# Side-chain replacements in a minibinder for an NTF2 family protein

The target is a nuclear transport factor 2 (NTF2) family protein from Methyloceanibacter sp., possibly a single domain of it.

Target sequence: MSNSVQGILTDIYDAWRAQNLDLLATYLPDDFSHFINVPLEMHALGEARHGKSAVLERFELIFDQFDMQCLDTSHLSVNARSAAVQVRKQCRHRASGAVLDMTKTDLWTLEDGWPVKLFEHYDLDQFKSFMEAATRR

Starting 73-residue binder: MVKMIVSIVKYLIRRLLELDPGKEKEVQEFKKREKEIMGSGMSDKAKLQSLMDLAFDVLIAISEANKKKRAAQ

Here is the predicted structure of the unmutated complex.
Amino acid sequence: MSNSVQGILTDIYDAWRAQNLDLLATYLPDDFSHFINVPLEMHALGEARHGKSAVLERFELIFDQFDMQCLDTSHLSVNARSAAVQVRKQCRHRASGAVLDMTKTDLWTLEDGWPVKLFEHYDLDQFKSFMEAATRR
Amino acid sequence: MVKMIVSIVKYLIRRLLELDPGKEKEVQEFKKREKEIMGSGMSDKAKLQSLMDLAFDVLIAISEANKKKRAAQ
Repeated sequence: MSNSVQGILTDIYDAWRAQNLDLLATYLPDDFSHFINVPLEMHALGEARHGKSAVLERFELIFDQFDMQCLDTSHLSVNARSAAVQVRKQCRHRASGAVLDMTKTDLWTLEDGWPVKLFEHYDLDQFKSFMEAATRR
Repeated sequence: MVKMIVSIVKYLIRRLLELDPGKEKEVQEFKKREKEIMGSGMSDKAKLQSLMDLAFDVLIAISEANKKKRAAQ
């Protein structure tokens, strides 16, 4: 059993890649918070989500709309309280069939070895293109 | 990695001022923290930790500014 921050994050990204909401839920504390750098005027995803239930509801909505075709992590930088992960992902918007390449940097904070906050920092030009394709239906 | 996180912090600080121009004092305090971290003699690992702490402090301020803006609409 891996107790390292790197091991826990690896398991989380594996669960995320599999879009396994039940497994993801096992890694999140009740007070988990989720942030995305998207301006709120651009998309509702820009609103911070506080609490495990609210964050999982967000993940469920995303999984319902998008089929994740790849999720590649690189340049993992970790210590006891924080981690930064470079991510490239490719998603297919289920309703439109559009396939979208996106890059992001994920910033994690941890308490007692468990994640408590996640901030996803997307390339906003890529995110805007993604939202335009998704809204065309 | 440190340079990337500094870029993220600078983006977040700019975003806070755009959301709430009345936050200029708080924004200057965040900018000062970023400069102090980067001008320090700390290791890159320690700078990364401090920059992440700063990033989340700014994110919380952005969350509060968003709530305030929605309440005023």

The site is largely a strand surface, including target Phe35, Leu107 and Phe119, bordered by loops around Pro39 and Arg81. The binder meets it with helices 1 and 3. All structures and all changes in binding are computed, not measured.

Each step modifies the best design so far and is compared with it. Replaced residues belong to the binder, and the partners they touch belong to the target.

## R15N + Q49I

Problem: Arg15 touches Pro39 and forms a salt bridge with Glu41, while Gln49 touches Arg81 and hydrogen-bonds to Ser82. Would R15N + Q49I be a step backward?

Solution: Yes, predicted binding worsens greatly, and both are dropped. Asn15 finds no steady partner, and Ile49 touches Asn79 instead. Shorter side chains probably cost the binder its hold on both edges.

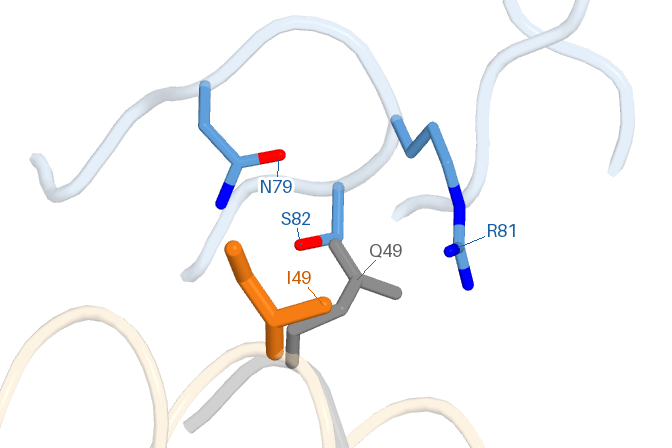
Q49I near target Asn79, Arg81 and Ser82, with the old side chain gray, the new one orange and target residues blue. In every panel, a dashed line is a polar contact in that particular model; the text follows the consensus of the predictions, so the two can differ.

## R14K + M52K

Problem: Arg14 has no steady partner, while Met52 lies against Ser82, Ala83, Ala84 and Leu107. Which way does R14K + M52K move binding?

Solution: Sharply downward, by prediction, so both are discarded. Lys14 also lacks a partner. Lys52 hydrogen-bonds to Ser82 but leaves Leu107, and its charge probably suits this largely nonpolar spot poorly.

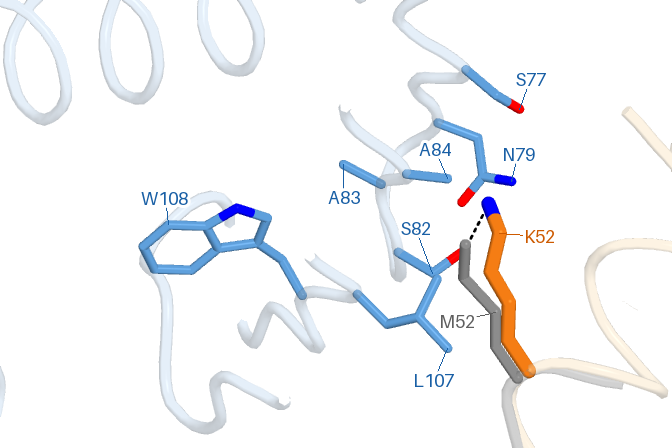
M52K near target Ser82, Ala83, Ala84 and Leu107.

## L59V + N66Q

Problem: On helix 3, Leu59 rests on Phe35 and Phe119, and Asn66 on Leu40. Does L59V + N66Q sacrifice binding strength?

Solution: No, predicted strength improves, and both carry forward. Each keeps its partners, and binder Phe56 gains target Trp108 while losing Phe35. The smaller valine may let the helix settle differently, though the contacts offer no clear explanation.

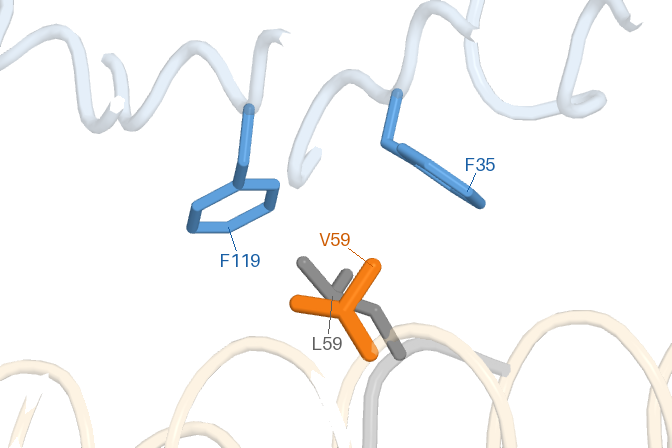
L59V beside target Phe35 and Phe119.

## I8F + Y11F

Problem: On helix 1, Ile8 touches Thr105 and His121. Tyr11 touches His121 and Leu124 and hydrogen-bonds to the Asn37 backbone. What happens to binding with I8F + Y11F?

Solution: It likely falls steeply, so neither stays. Phe8 reaches Leu107 and Phe119, Phe11 cannot make the hydrogen bond, and the binder shifts, pulling its Arg15 away from target Pro39 and Glu41. A ring at position 8 may be too bulky.

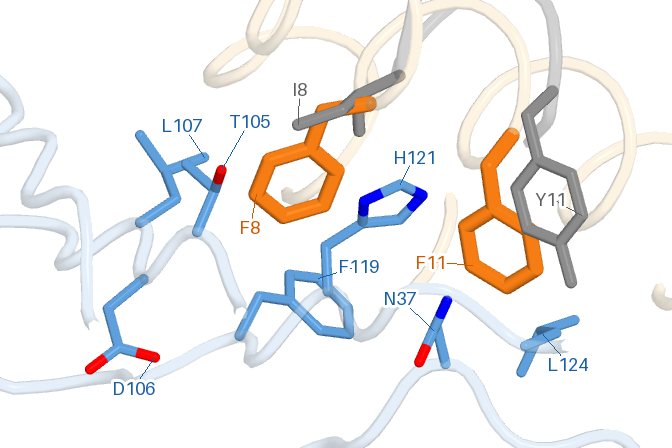
I8F + Y11F near target Asn37, Leu107, Phe119 and His121.

## I5V + R15W + S50E

Problem: Ile5 grazes Ala84, Thr105 and Leu107, Arg15 meets Pro39 and Glu41, and Ser50 has no steady partner. Would you keep I5V + R15W + S50E or drop it?

Solution: Keep it; predicted binding improves. Trp15 gives up the salt bridge but spreads across Asn37, Val38 and Pro39, and binder Gln66 gains a hydrogen bond to the target's Leu40 backbone. Val5 and Glu50 make little or no contact, so the broad ring is the likeliest contributor, though it is not tested alone.

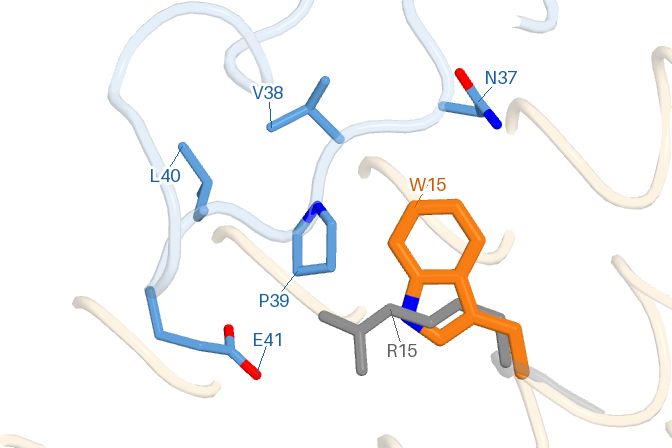
R15W along the target loop from Asn37 to Glu41.

## W15R + Q49E + M52L

Problem: Trp15 covers the Pro39 loop, Gln49 touches Asn79 and hydrogen-bonds to Arg81 and Ser82, and Met52 touches Ser82 and Leu107. What would you expect from W15R + Q49E + M52L?

Solution: Expect weaker binding; none is kept. Arg15 and Glu49 form salt bridges with Glu41 and Arg81, respectively, and Leu52 adds Ala83. Exposed charge pairs may not repay the lost tryptophan surface and hydrogen bonds.

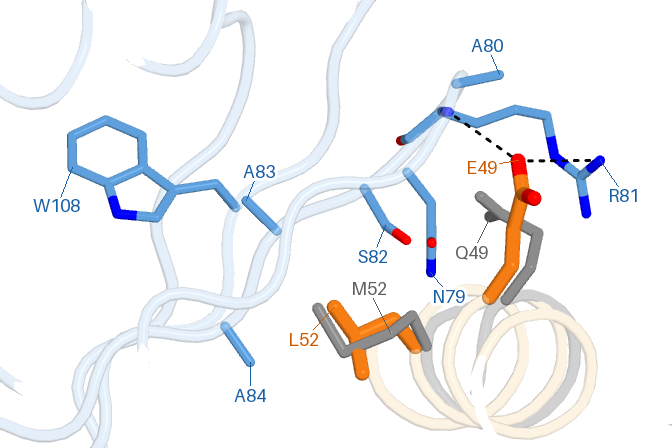
Q49E + M52L near target Asn79, Arg81, Ser82 and Ala83.

## K45S + M52I

Problem: On helix 3, Lys45 leans on Asn79, and Met52 on Ser82 and Leu107. Would K45S + M52I set the binder back?

Solution: No, it is a predicted step forward, and both join the best design so far. Ser45 hydrogen-bonds to Asn79 through backbone and side chain, Ile52 adds Ala83, and binder Phe56 regains target Phe35. Better loop anchoring, a snugger nonpolar fit, or both could be responsible.

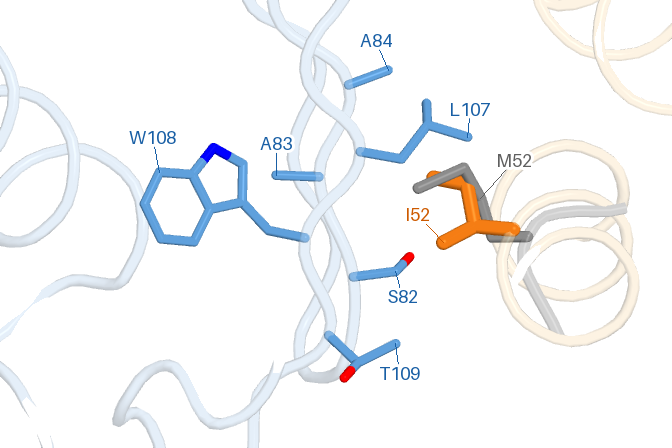
M52I near target Ser82, Ala83 and Leu107.

## Y11T + L12V

Problem: Tyr11 touches His121, and Leu12 touches Phe119. In which direction does Y11T + L12V move binding?

Solution: No directional change is predicted, and neither is adopted. Thr11 only brushes His121, while Val12 still reaches Phe119. The tyrosine ring apparently contributes little here.

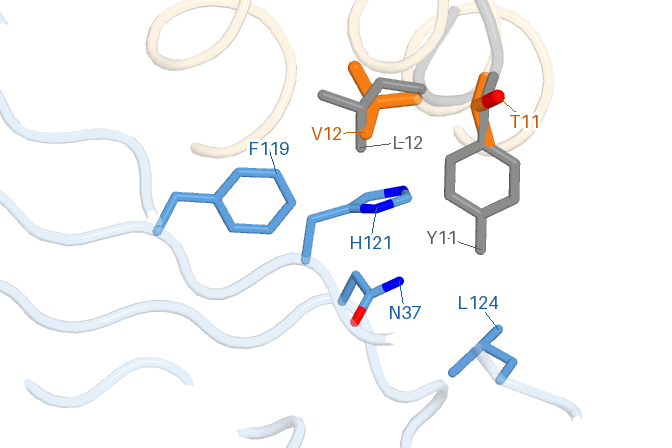
Y11T + L12V near target Phe119 and His121.

## I52Y + Q66M

Problem: Ile52 sits against Ser82, Ala83 and Leu107, while Gln66 touches Leu40 and hydrogen-bonds to its backbone. Does I52Y + Q66M cost binding strength?

Solution: Yes, a great deal by prediction, so both are dropped. The binder cannot be placed reliably, leaving the new contacts unknown. Tyrosine may overfill the space, and methionine lacks glutamine's hydrogen-bonding amide.

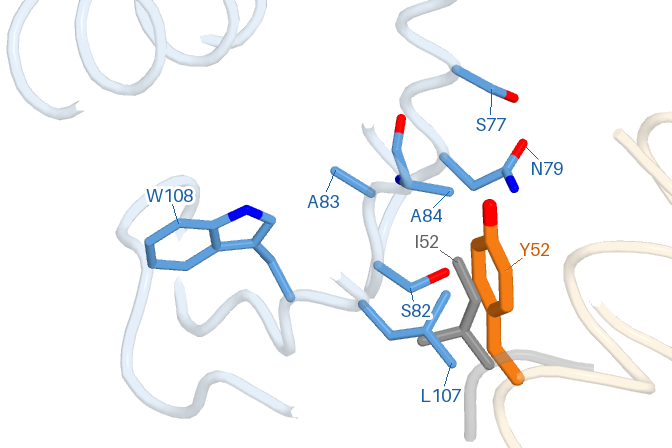
I52Y near target Ser82, Ala83, Ala84 and Leu107.

## D53E + F56P + I60R

Problem: Asp53 forms a salt bridge with Arg81, and Ile60 touches Phe35. Phe56 nestles among Phe35, Leu107, Trp108, Thr109, Lys117, Leu118 and Phe119. What happens to binding with D53E + F56P + I60R?

Solution: It likely plunges, and all are discarded. Glu53 keeps the salt bridge, but Pro56 touches only Lys117, and Arg60 brings a like charge near that lysine. Losing the central ring probably matters most, and proline also tends to disrupt helices.

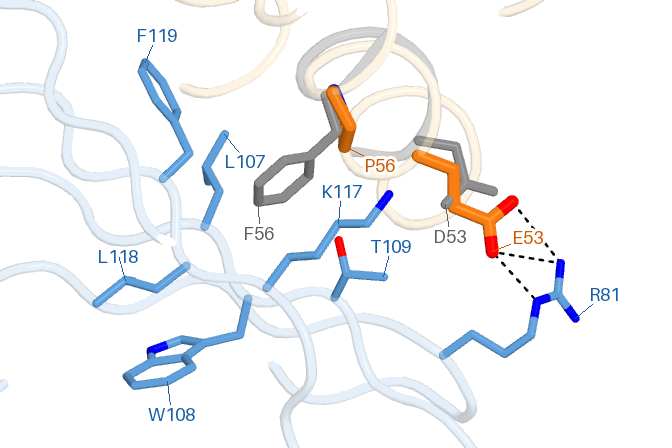
F56P + D53E near target Arg81, Leu107, Lys117 and Phe119.

## M4H + Q73H

Problem: Met4 touches Gln86 and Thr105, while the terminal Gln73 has no steady partner. Would you keep M4H + Q73H or drop it?

Solution: Either way, predicted binding hardly shifts, and the best design so far stands. His4 keeps both partners and hydrogen-bonds to Thr105, while His73 stays free. This polar patch seems to accept either side chain.

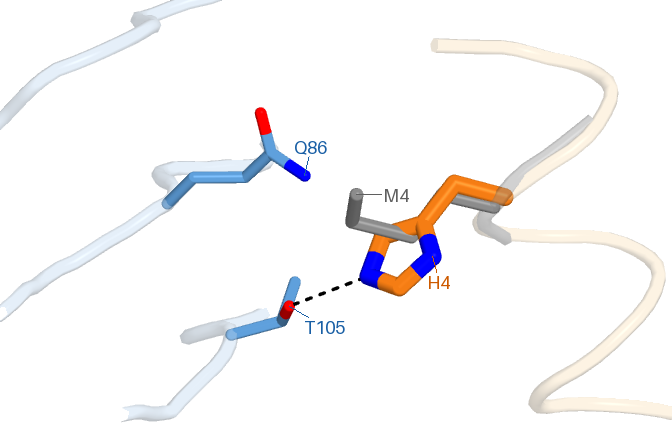
M4H beside target Gln86 and Thr105.

## M1I + V5F

Problem: Met1 lies across His75, Ser77 and Ala84, and Val5 skims Ala84 and Leu107. What would you expect from M1I + V5F?

Solution: Expect much weaker binding; neither stays. Ile1 moves to Leu76, Phe5 meets Ala84, and binder Met4 loses target Gln86 and Thr105. The ring may wedge the start of helix 1 away from the strands.

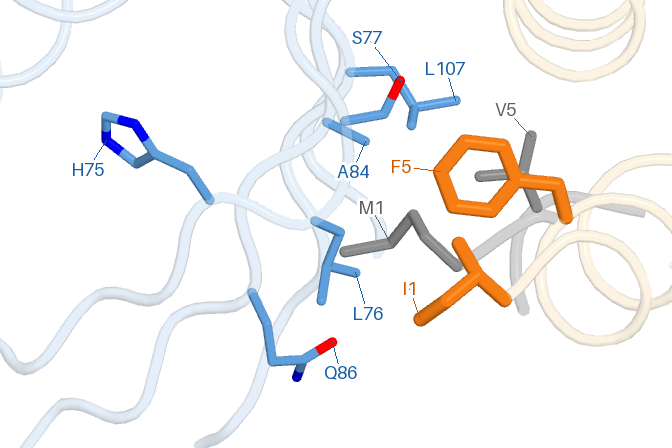
M1I + V5F near target His75, Leu76, Ser77 and Ala84.

## L12H + D53N

Problem: Leu12 touches Phe119, and Asp53 pairs with Arg81. Would L12H + D53N be a step backward?

Solution: No, the prediction is more like standing still, and neither is adopted. His12 keeps Phe119, while Asn53 loses the salt bridge and merely grazes Thr109. That charge pair appears dispensable.

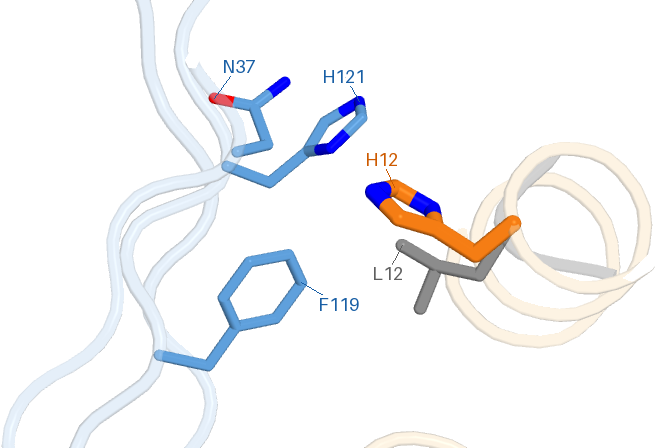
L12H near target Asn37, Phe119 and His121.

## M1D + I8A + Q49K

Problem: Met1 touches His75, Ser77 and Ala84, Ile8 touches Thr105 and His121, and Gln49 touches Asn79 and Arg81. Which way does M1D + I8A + Q49K move binding?

Solution: Downward: predicted binding deteriorates, and all are dropped. Asp1 and Lys49 make only glancing contact, Ala8 loses Thr105, and binder Asp53 separates from target Arg81. Thinner packing at several places is a plausible cause.

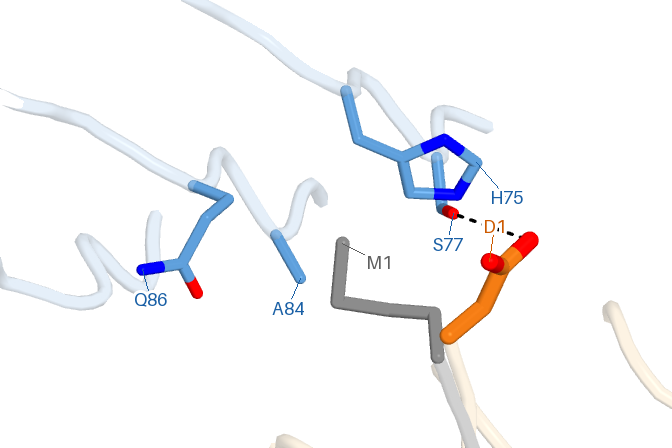
M1D near target His75, Ser77 and Ala84.

## M4Q + Q49K + V59L

Problem: Met4 meets Gln86 and Thr105, Gln49 meets Asn79 and Arg81, and Val59 meets Phe35 and Phe119. Does M4Q + Q49K + V59L sacrifice binding strength?

Solution: Yes, predicted strength falls, so none carries forward. Gln4 makes only faint contact, Lys49 approaches the like-charged Arg81, and binder Ser45 loses its hydrogen bonds to target Asn79. Leu59 keeps its partners, but binder Ile60 leaves target Phe35. Repulsion and crowding may both contribute.

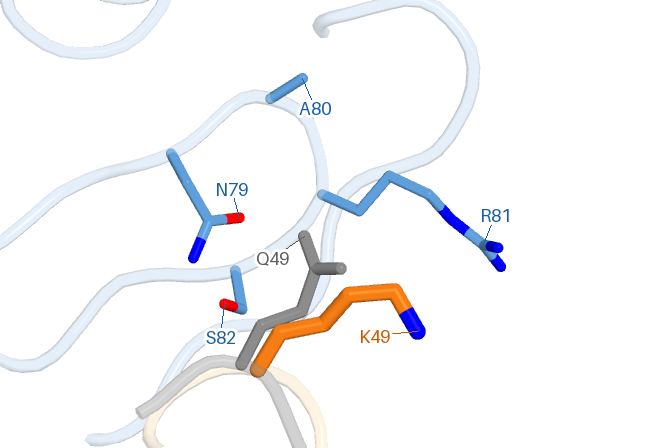
Q49K near target Asn79 and Arg81.

## W15F + Q49E + V59L

Problem: Trp15 covers Asn37, Val38 and Pro39, Gln49 touches Asn79 and Arg81, and Val59 touches Phe35 and Phe119. What happens to binding with W15F + Q49E + V59L?

Solution: It likely goes down, and all are discarded. Phe15 reaches only Pro39, and with Leu59 present, binder Ile60 again leaves target Phe35. Glu49's salt bridge with Arg81 apparently cannot offset the reduced packing.

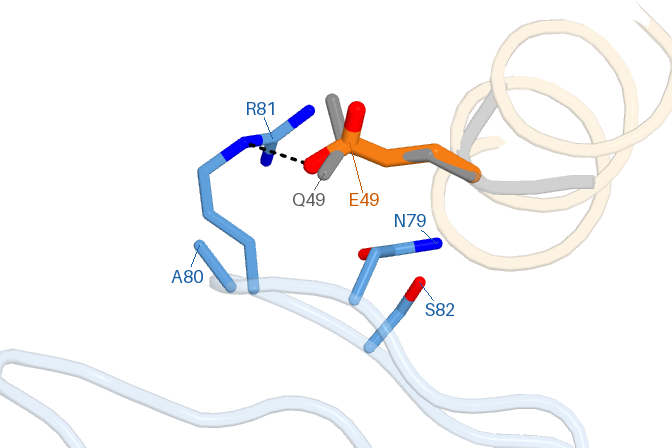
Q49E near target Asn79, Arg81 and Ser82.

## What this target wants from a binder

The best design overall carries I5V + R15W + K45S + S50E + M52I + L59V + N66Q. It is predicted to bind far better than the start, with a confidently modelled interface.

Final binder: MVKMVVSIVKYLIRWLLELDPGKEKEVQEFKKREKEIMGSGMSDSAKLQELIDLAFDVVIAISEAQKKKRAAQ

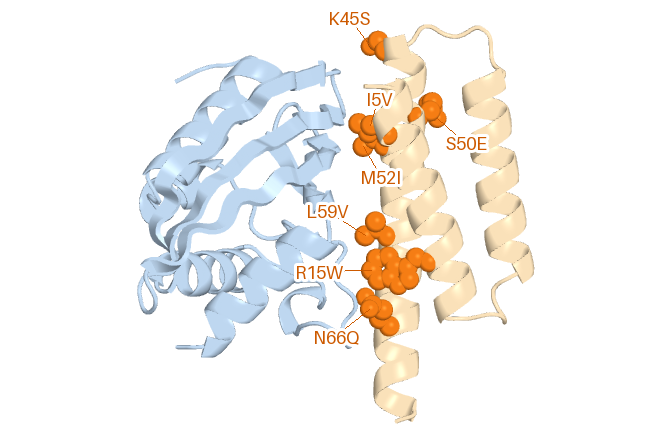
The final complex, with the target pale blue, the binder pale orange and side chains that differ from the start as orange spheres.

Because replacements come in groups, each position's preference is an inference. The predictions favor a nonpolar center on binder helix 3: a ring at 56 among target Phe35, Leu107 and Phe119, flanked by compact Ile52, Val59 and Ile60.

At the edges, they favor a broad tryptophan at binder position 15 over the target's Pro39 loop. They also favor neutral polar side chains: binder Ser45 and Gln49 by target Asn79, and binder Gln66 by the target's Leu40 backbone. Near the start of the binder, Met1, a small residue at 5 and a medium one at 8 suit the strands. Positions 4, 11, 12 and 53 tolerate some change.

The predictions argue against rings at binder positions 5 and 8, lysine or tyrosine at 52, proline at 56, and positive charge beside target Arg81 or Lys117. They also give no reason to trade close packing for extra salt bridges.